Nanobody substitutions against a nuclear transport factor 2 family protein

The target, a nuclear transport factor 2 family protein (possibly one domain of it): MYSLILLTIVDNEQCHEHKKRNPTQHIVNINIQSMNEISLNSENYIKIENVIRRYLDILYKGDIDLIEKVFLKEATVNSVTDGKIISIDMVGFRERIATRSSPESSGEKRDDKIIMIDISSPTTAMARVECMILKNHYTDYLSLIKVNEKWGIISKVFHMNPET

The starting nanobody: QVQLQESGGGLVQAGGSLRLSCKASGIDLSLYGLTWYRQAPGKERELVALIRPDGSSDTVDSVKGRFTISRDNVQNTVYLEMNNLKPEDTAVYYCNAIHQFPLLSYWGQGTQVTVSS

This is the structural model for those sequences.
């Protein structure tokens, strides 16, 4: 089948056609397995992107109610400050978000982007994001895991460049 | 060296009032988010109130309408005005200063508040 048909059929229902079982195709196991892996990776990519978009909403809007939906309770936030390792848990992260004037409430233009998402397995991924928060540039490395069919952030490691 | 020093605690009867102060040295509090926490014996530390660099503030539901947080950047001090005190408000109260960046925070040593019935 030519790619033109696949391009013109792209709609909201495309994923359902990947899940139809066809008994006559069990002979071509390698190709079926590869197509299933592509579909699962696309589904996981969308889910991970949604988690990261909600993470960015926490930072920009100061929406502390999203923290439990985005981060695992075991998650840590880590950086180097003045040559020393600083690590805080989700209680400390919530305090940080709650005690600042959010970029949104300060009238700051939203400026964030997802640079990369790397999915290494059905349960493990990382992402790199960049954002401006209160006039400082941040690069975040986020590690994500999937537990009980739900992706969440387990580790944030970041660097902040102050404005010049 | 950075220091946060709480004062104004003590023994008070239920229905009474206290004003806690937290004076900073070694930092400029105007750059910090400021909080009051409390810890009763055998319980976890809990947030009571916060005030942001822009002056906006929040209090937890259990003390809403009774406690007010404020800041005086000239005196480099944060306050907690506590009214209509109840025995369940008995705790050690701590102030905390949290920088926007870098990832820094400072704690005071705490002041005891005891509310008798």
């Amino acid at each position: 089948m030519y790619s033109l048909i696949l391009l013109t059929i792209v709609d909201n229902e495309q994923c359902h056609e990947h899940k139809k079982r066809n008994p006559t195709q069990h002979i071509v196991n390698i190709n079926i397995q590869s197509m299933n892996e592509i579909s699962l990776n696309s589904e996981n990519y969308i889910k991970i992107e949604n988690v990261i978009r909600r993470y960015l909403d926490i930072l920009y809007k100061g929406d502390i109610d999203l923290i439990e939906k985005v981060f695992l309770k075991e998650a840590t936030v880590n950086s180097v400050t003045d040559g020393k390792i600083i690590s805080i848990d989700m209680v400390g992260f919530r305090e940080r978000i709650a005690t600042r004037s959010s970029p949104e409430s300060s009238g700051e233009k939203r400026d964030d982007k997802i640079i990369m998402i790397d999915i290494s397995s059905p349960t493990t991924a990382m992402a790199r994001v960049e954002c401006m928060i209160l006039k400082n540039h941040y690069t975040d490395y986020l590690s994500l895991i999937k537990v009980n069919e739900k992706w969440g952030i387990i580790s944030k490691v970041f660097h902040m460049n102050p404005e010049t | 060296q950075v220091q946060l020093q709480e004062s104004g605690g003590g023994l008070v009867q239920a229905g009474g009032s206290l004003r806690l102060s937290c004076k900073a040295s070694g930092i400029d509090l105007s750059l910090y988010g400021l909080t009051w926490y409390r810890q009763a014996p055998g319980k976890e530390r809990e947030l009571v109130a916060l005030i942001r660099p822009d002056g906006s503030s929040d209090t937890v539901d259990s003390v809403k309408g009774r406690f007010t947080i404020s800041r005086d950047n000239v005196q480099n001090t944060v306050y907690l005005e506590m009214n209509n005190l109840k025995p369940e408000d008995t705790a050690v109260y701590y102030c905390n200063a949290i920088h926007q960046f870098p990832l820094l925070s400072y704690w005071g040593q705490g002041t005891q508040v005891t509310v008798s019935s």

The target's site comprised a helix bearing Glu95, Arg96, Ala98 and Thr99, loop residues Arg100, Ser101 and Leu134, and strands bearing Thr81, Ile86, Tyr138, Phe158 and Met160. The binder's CDR2 lay along target residues 98 to 101, its CDR3 reached toward the strands, and its framework met target Glu95. Numbering is sequential along each chain, not an antibody scheme. All structures and effects here were computed by structure prediction, not measured.

Trial 1 changed CDR3 leucine 103 to tyrosine and leucine 104 to methionine. The first had packed against target Ile86, Arg96 and Phe158, while the second grazed Thr81. Predicted binding was essentially unchanged. Tyr103 traded target Phe158 for Ile88, perhaps an even exchange, and Met104 found no lasting partner.

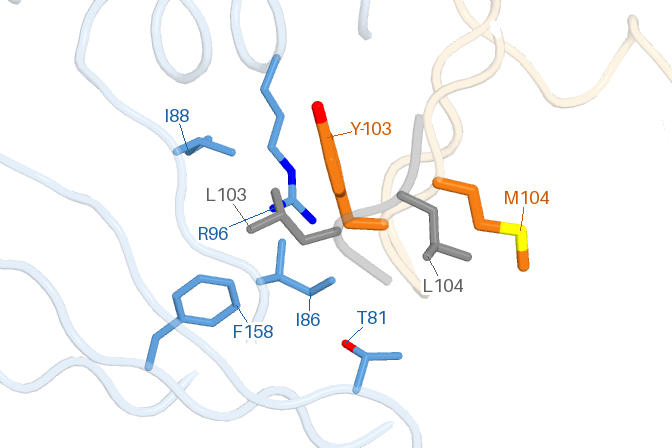
Leucine 103 to tyrosine and leucine 104 to methionine near target Ile86, Arg96 and Phe158, with old side chains gray, new ones orange and target residues blue. Dashes in these pictures mark polar contacts in a single prediction; some don't hold up in repeat predictions, and the text doesn't count them.

Trial 2 changed the same leucine 103 to isoleucine. Predicted affinity was much lower, and the complex could not be modelled reliably. Branching next to the backbone may have suited this loop poorly, though there were no dependable contacts to check.

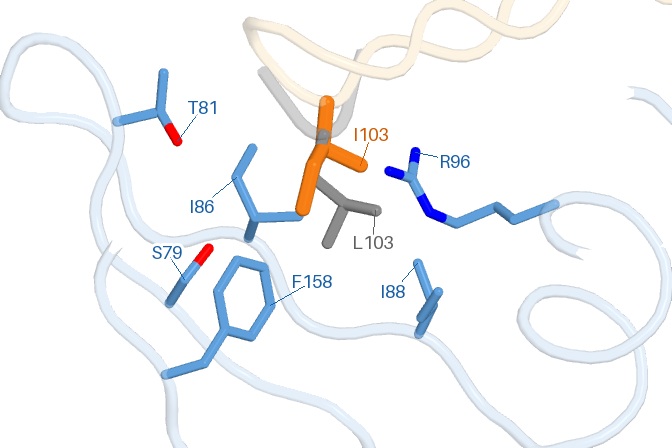
Leucine 103 to isoleucine near target Ile86, Arg96 and Phe158.

Trial 3 changed leucine 103 to glycine, removing that side chain altogether. Predicted binding improved greatly, making this the running best. The Gly103 backbone hydrogen-bonded to target Arg96, binder Pro102 moved from target Thr81 onto Tyr138 and Phe158, and binder Phe101 reached target Leu134. Glycine probably let the loop resettle so that its neighbors covered the hydrophobic surface.

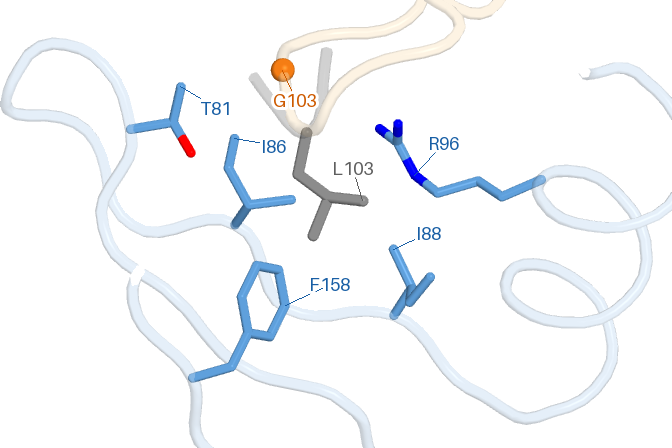
Leucine 103 to glycine near target Ile86, Arg96 and Phe158.

Trial 4 changed CDR3 serine 105, which only brushed target Arg96, to arginine. Predicted affinity stayed about level, and the substitution was not kept. Arg105 formed a salt bridge with target Glu95, but binder Leu104 lost its packing on target Ile86, possibly cancelling the gain.

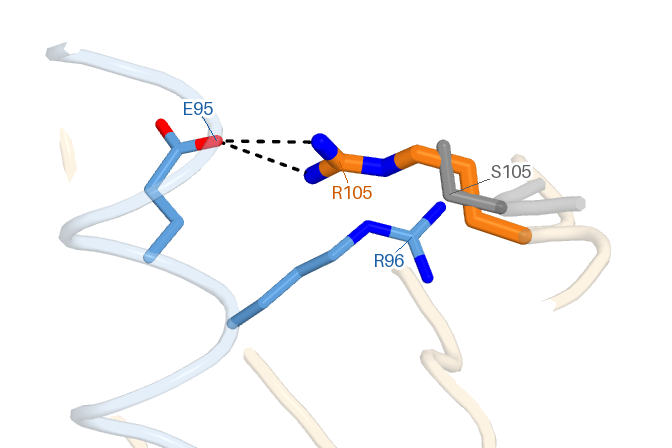
Serine 105 to arginine beside target Glu95 and Arg96.

Trial 5 changed CDR3 glutamine 100 to leucine and proline 102 to threonine. The glutamine had rested on target Arg100 and Leu134, and the proline on Tyr138, Phe158 and Met160. The pair sharply reduced predicted binding. Leu100 retained only target Arg100, Thr102 shifted to target Thr81, and binder Gly103 lost its hydrogen bond. Uncovering the hydrophobic patch was a plausible cost, but neither substitution could be blamed alone.

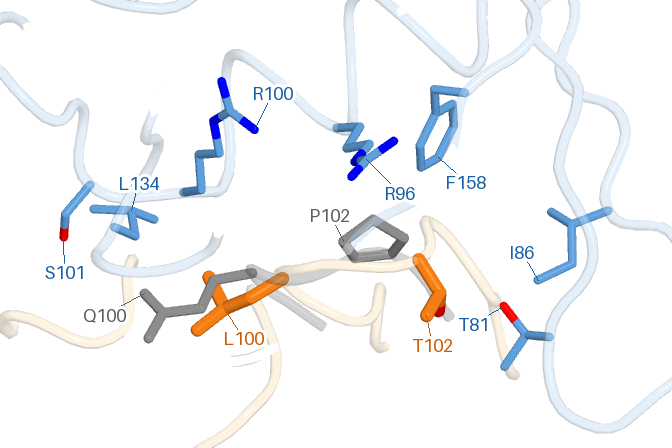
Glutamine 100 to leucine and proline 102 to threonine near target Thr81, Arg100, Leu134 and Phe158.

Trial 6 combined proline 102 to threonine with CDR2 proline 53 to glutamate. Pro53 had packed against target Arg100. Predicted binding was about the same, so neither was retained. Glu53 hydrogen-bonded to the side chain and backbone of target Ser101, which may have offset the merely glancing contacts of Thr102.

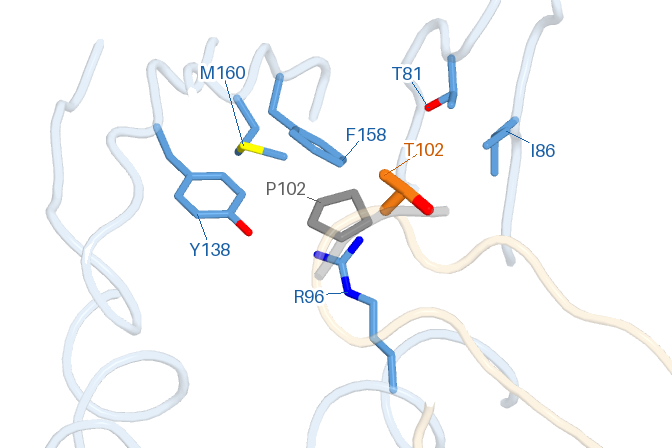
Proline 102 to threonine near target Tyr138, Phe158 and Met160.

Trial 7 changed proline 53 to glutamate, aspartate 58 to glutamate and glutamine 100 to leucine. Pro53 and Gln100 had both touched target Arg100, while Asp58 in CDR2 had no stable contact. Predicted affinity was higher, and all three entered the running best. Glu53 again bonded to target Ser101, Leu100 lay against target Arg100, and Glu58 stayed off the interface. The backbone of binder Phe101 also bonded to target Arg96. The added hydrogen bonds may have helped, but the credit belonged to the set.

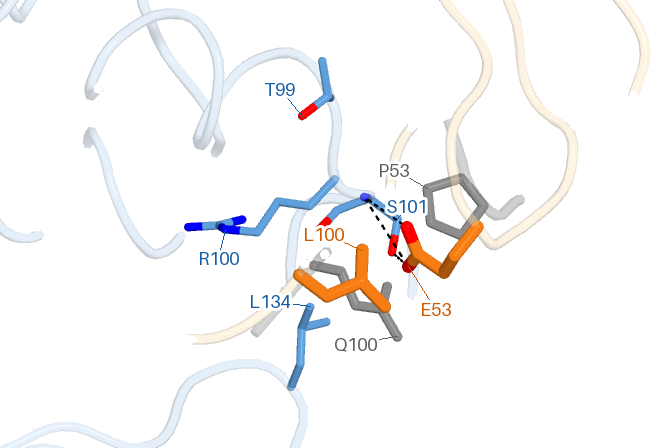
Proline 53 to glutamate and glutamine 100 to leucine near target Arg100, Ser101 and Leu134.

Trial 8 changed glycine 103 to leucine and serine 105 to arginine. The glycine's backbone had bonded to target Arg96, which the serine just grazed. Predicted binding improved, and both were carried forward. Leu103 packed against target Val77, Asn78, Ile86, Arg96 and Phe158, while Arg105 paired with target Glu95. Binder Pro102 left the hydrophobic patch and took over the backbone bond to Arg96. In these altered surroundings leucine seemed to sit deeper than it had originally, though its effect was not separated from the arginine's.

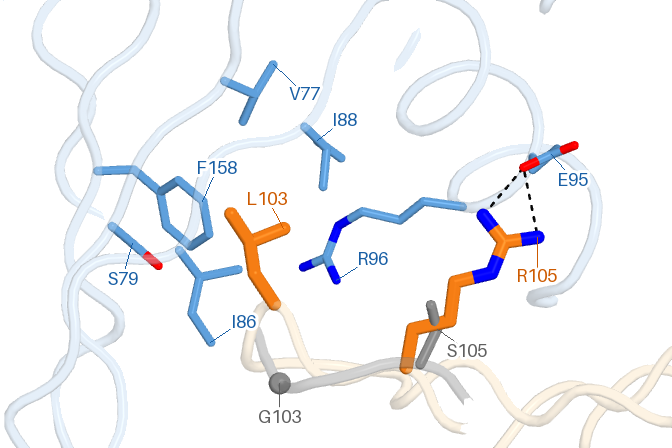
Glycine 103 to leucine and serine 105 to arginine near target Val77, Ile86, Glu95, Arg96 and Phe158.

Trial 9 changed CDR3 isoleucine 98, which lay against target Glu95, Arg96 and Thr99, to valine. There was no real change in predicted affinity, and isoleucine stayed. Valine kept the first two contacts, suggesting that reaching Thr99 from here mattered little.

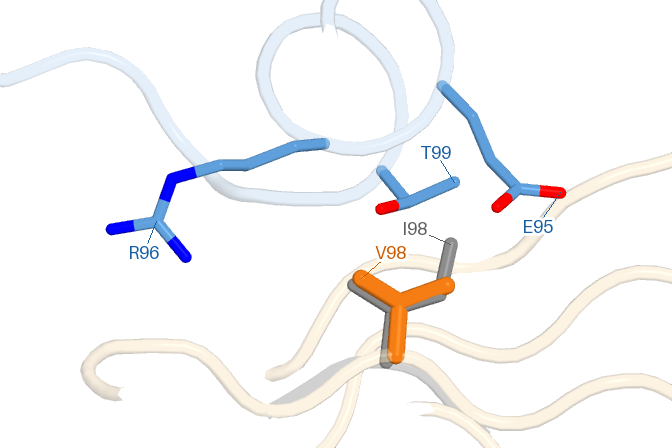
Isoleucine 98 to valine beside target Glu95, Arg96 and Thr99.

Trial 10 changed leucine 100 to glycine. The leucine had packed on target Arg100 and bonded to it through its own backbone. Predicted binding was greatly reduced. Gly100 made only faint contacts, and binder Glu53 lost hold of target Ser101. A side chain here probably helped keep both loops seated.

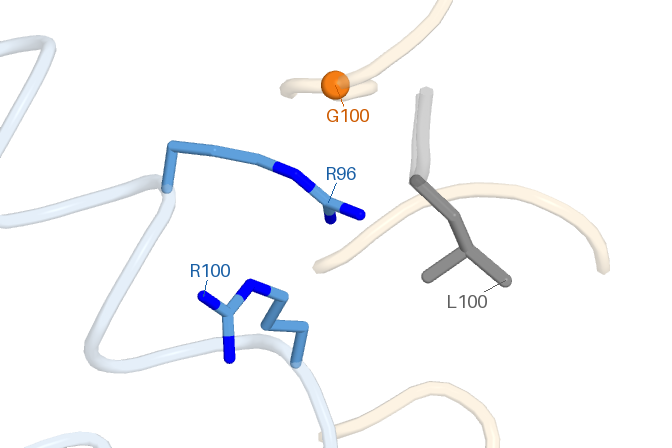
Leucine 100 to glycine beside target Arg96 and Arg100.

Trial 11 changed CDR2 leucine 50, which covered target Ala98 and Thr99, to alanine. Predicted affinity fell steeply, and no trustworthy binding arrangement emerged. Alanine was presumably too short to supply the nonpolar packing against the helix.

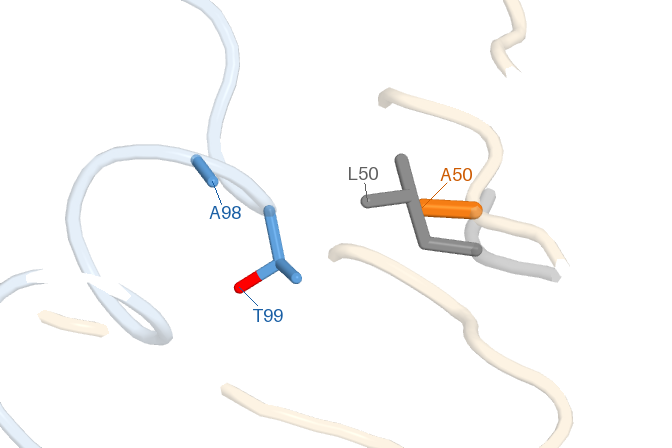
Leucine 50 to alanine beside target Ala98 and Thr99.

Trial 12 changed arginine 52 to aspartate, leucine 100 to aspartate and phenylalanine 101 to glutamine. Arg52 in CDR2 had bonded to the backbone of target Ala98 and packed on Thr99 and Arg100. Leu100 had held target Arg100, and Phe101 had covered target Leu134, Asn136 and Met160. Predicted binding was far weaker. Asp100 gained salt bridges to target Arg96 and Arg100, and Gln101 bonded to target Tyr138, but Asp52 kept only Thr99 and binder Glu53 lost target Ser101. The new polar contacts apparently could not make up for the losses.

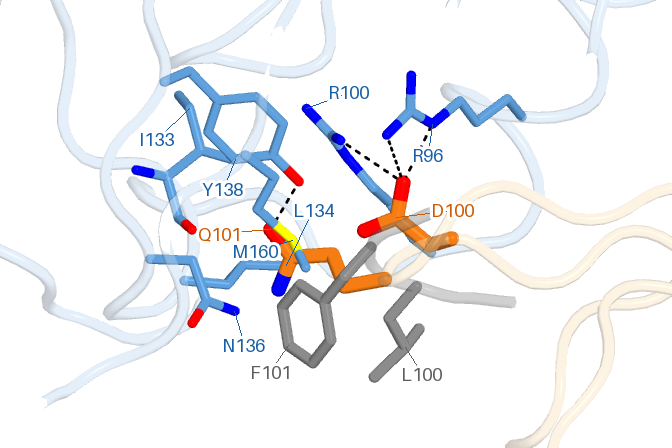
Leucine 100 to aspartate and phenylalanine 101 to glutamine near target Arg96, Arg100, Tyr138 and Met160.

Trial 13 changed only proline 102 to threonine. The proline's contact by then was its backbone bond to target Arg96. Predicted affinity rose, giving a new running best. Thr102 kept that bond and packed on target Thr81, while binder Phe101 gained a backbone bond to target Tyr138 and binder Leu104 regained target Ile86. Unlike in trials 5 and 6, the proline had no hydrophobic packing to give up, which may explain the difference.

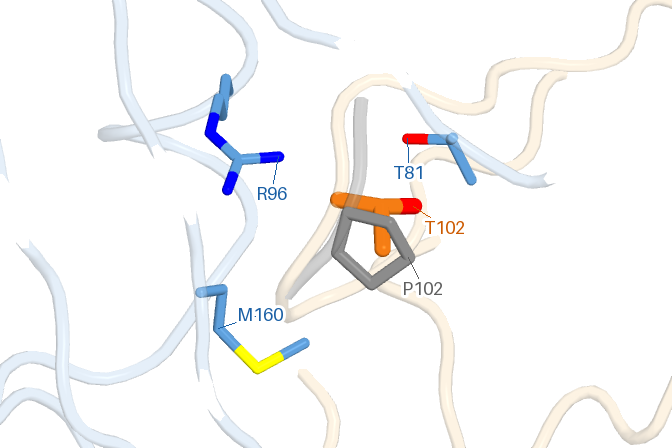
Proline 102 to threonine near target Thr81, Arg96 and Met160.

Trial 14 changed arginine 52, still bonded to the backbone of target Ala98, to tyrosine. A large reduction in predicted binding followed. Tyr52 packed on target Thr99 and Arg100 without that bond, and the nanobody shifted, pulling its Leu50 off the helix. Arginine's long, flexible hydrogen-bond donor likely helped set the orientation.

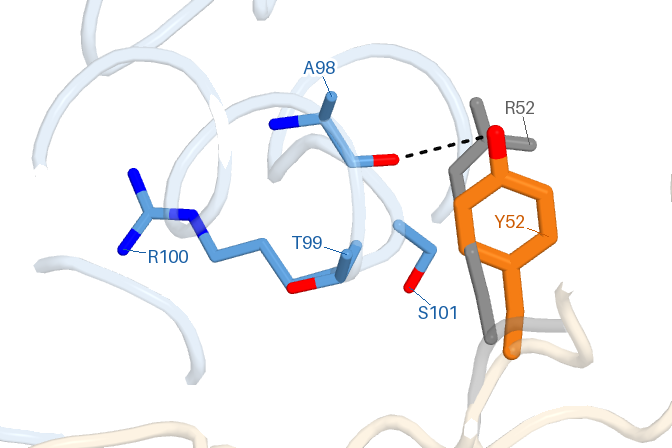
Arginine 52 to tyrosine near target Ala98, Thr99 and Arg100.

Trial 15 changed glutamate 53 to histidine, phenylalanine 101 to isoleucine and arginine 105 to histidine. These had engaged target Ser101, the Leu134 and Met160 patch, and Glu95, respectively. Predicted affinity was much lower. Ile101 preserved the phenylalanine's contacts, but His53 scarcely reached target Ser101 and His105 made no salt bridge. The lost polar contacts were the likelier cause, though none was tested singly.

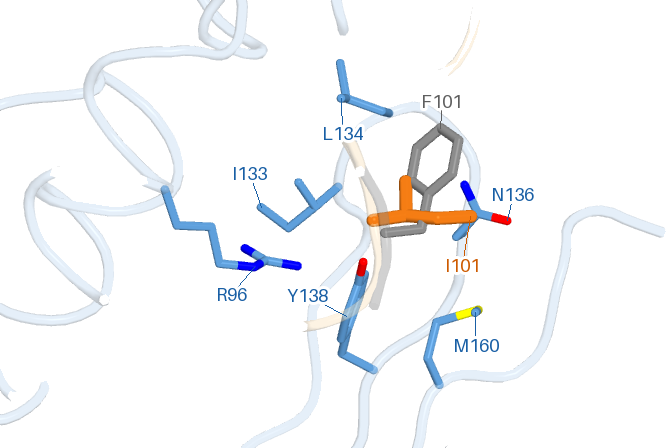
Phenylalanine 101 to isoleucine near target Leu134, Asn136 and Met160.

The best design overall came from trial 13, with a confidently modelled interface and much higher predicted affinity than the start. It carried Glu53, Glu58, Leu100, Thr102 and Arg105, with the original leucine restored at 103.

Its sequence: QVQLQESGGGLVQAGGSLRLSCKASGIDLSLYGLTWYRQAPGKERELVALIREDGSSETVDSVKGRFTISRDNVQNTVYLEMNNLKPEDTAVYYCNAIHLFTLLRYWGQGTQVTVSS

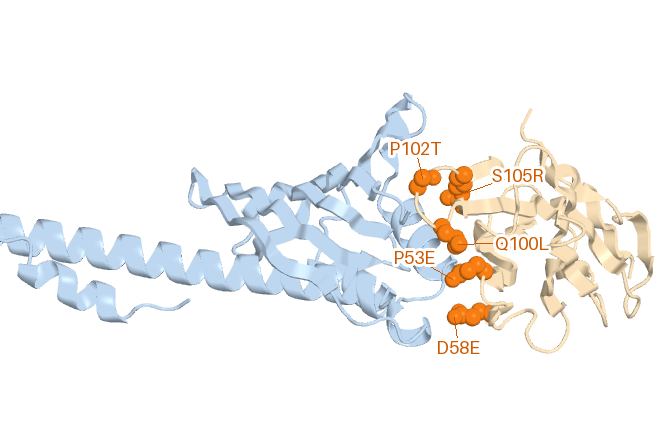
The final complex, with the target pale blue, the binder pale orange and side chains that differ from the start as orange spheres.

For this target, the predictions favored gripping the helix with a sizable nonpolar residue at binder position 50 and arginine at 52. They also favored a side chain at 100 lying against target Arg100 and, as part of combined changes, glutamate at 53 bonding to target Ser101. The preferred CDR3 offered backbone hydrogen bonds to target Arg96 and hydrophobic side chains at 101 and 103 for the patches around target Met160 and Phe158. Binder Tyr37 and Arg105 met target Glu95, although adding that salt bridge alone brought no predicted gain. Positions 102 and 103 were best chosen together, with proline beside glycine or threonine beside leucine. The predictions argued against alanine at 50, tyrosine at 52, glycine at 100, isoleucine at 103, and giving up established packing and hydrogen bonds for new charge pairs.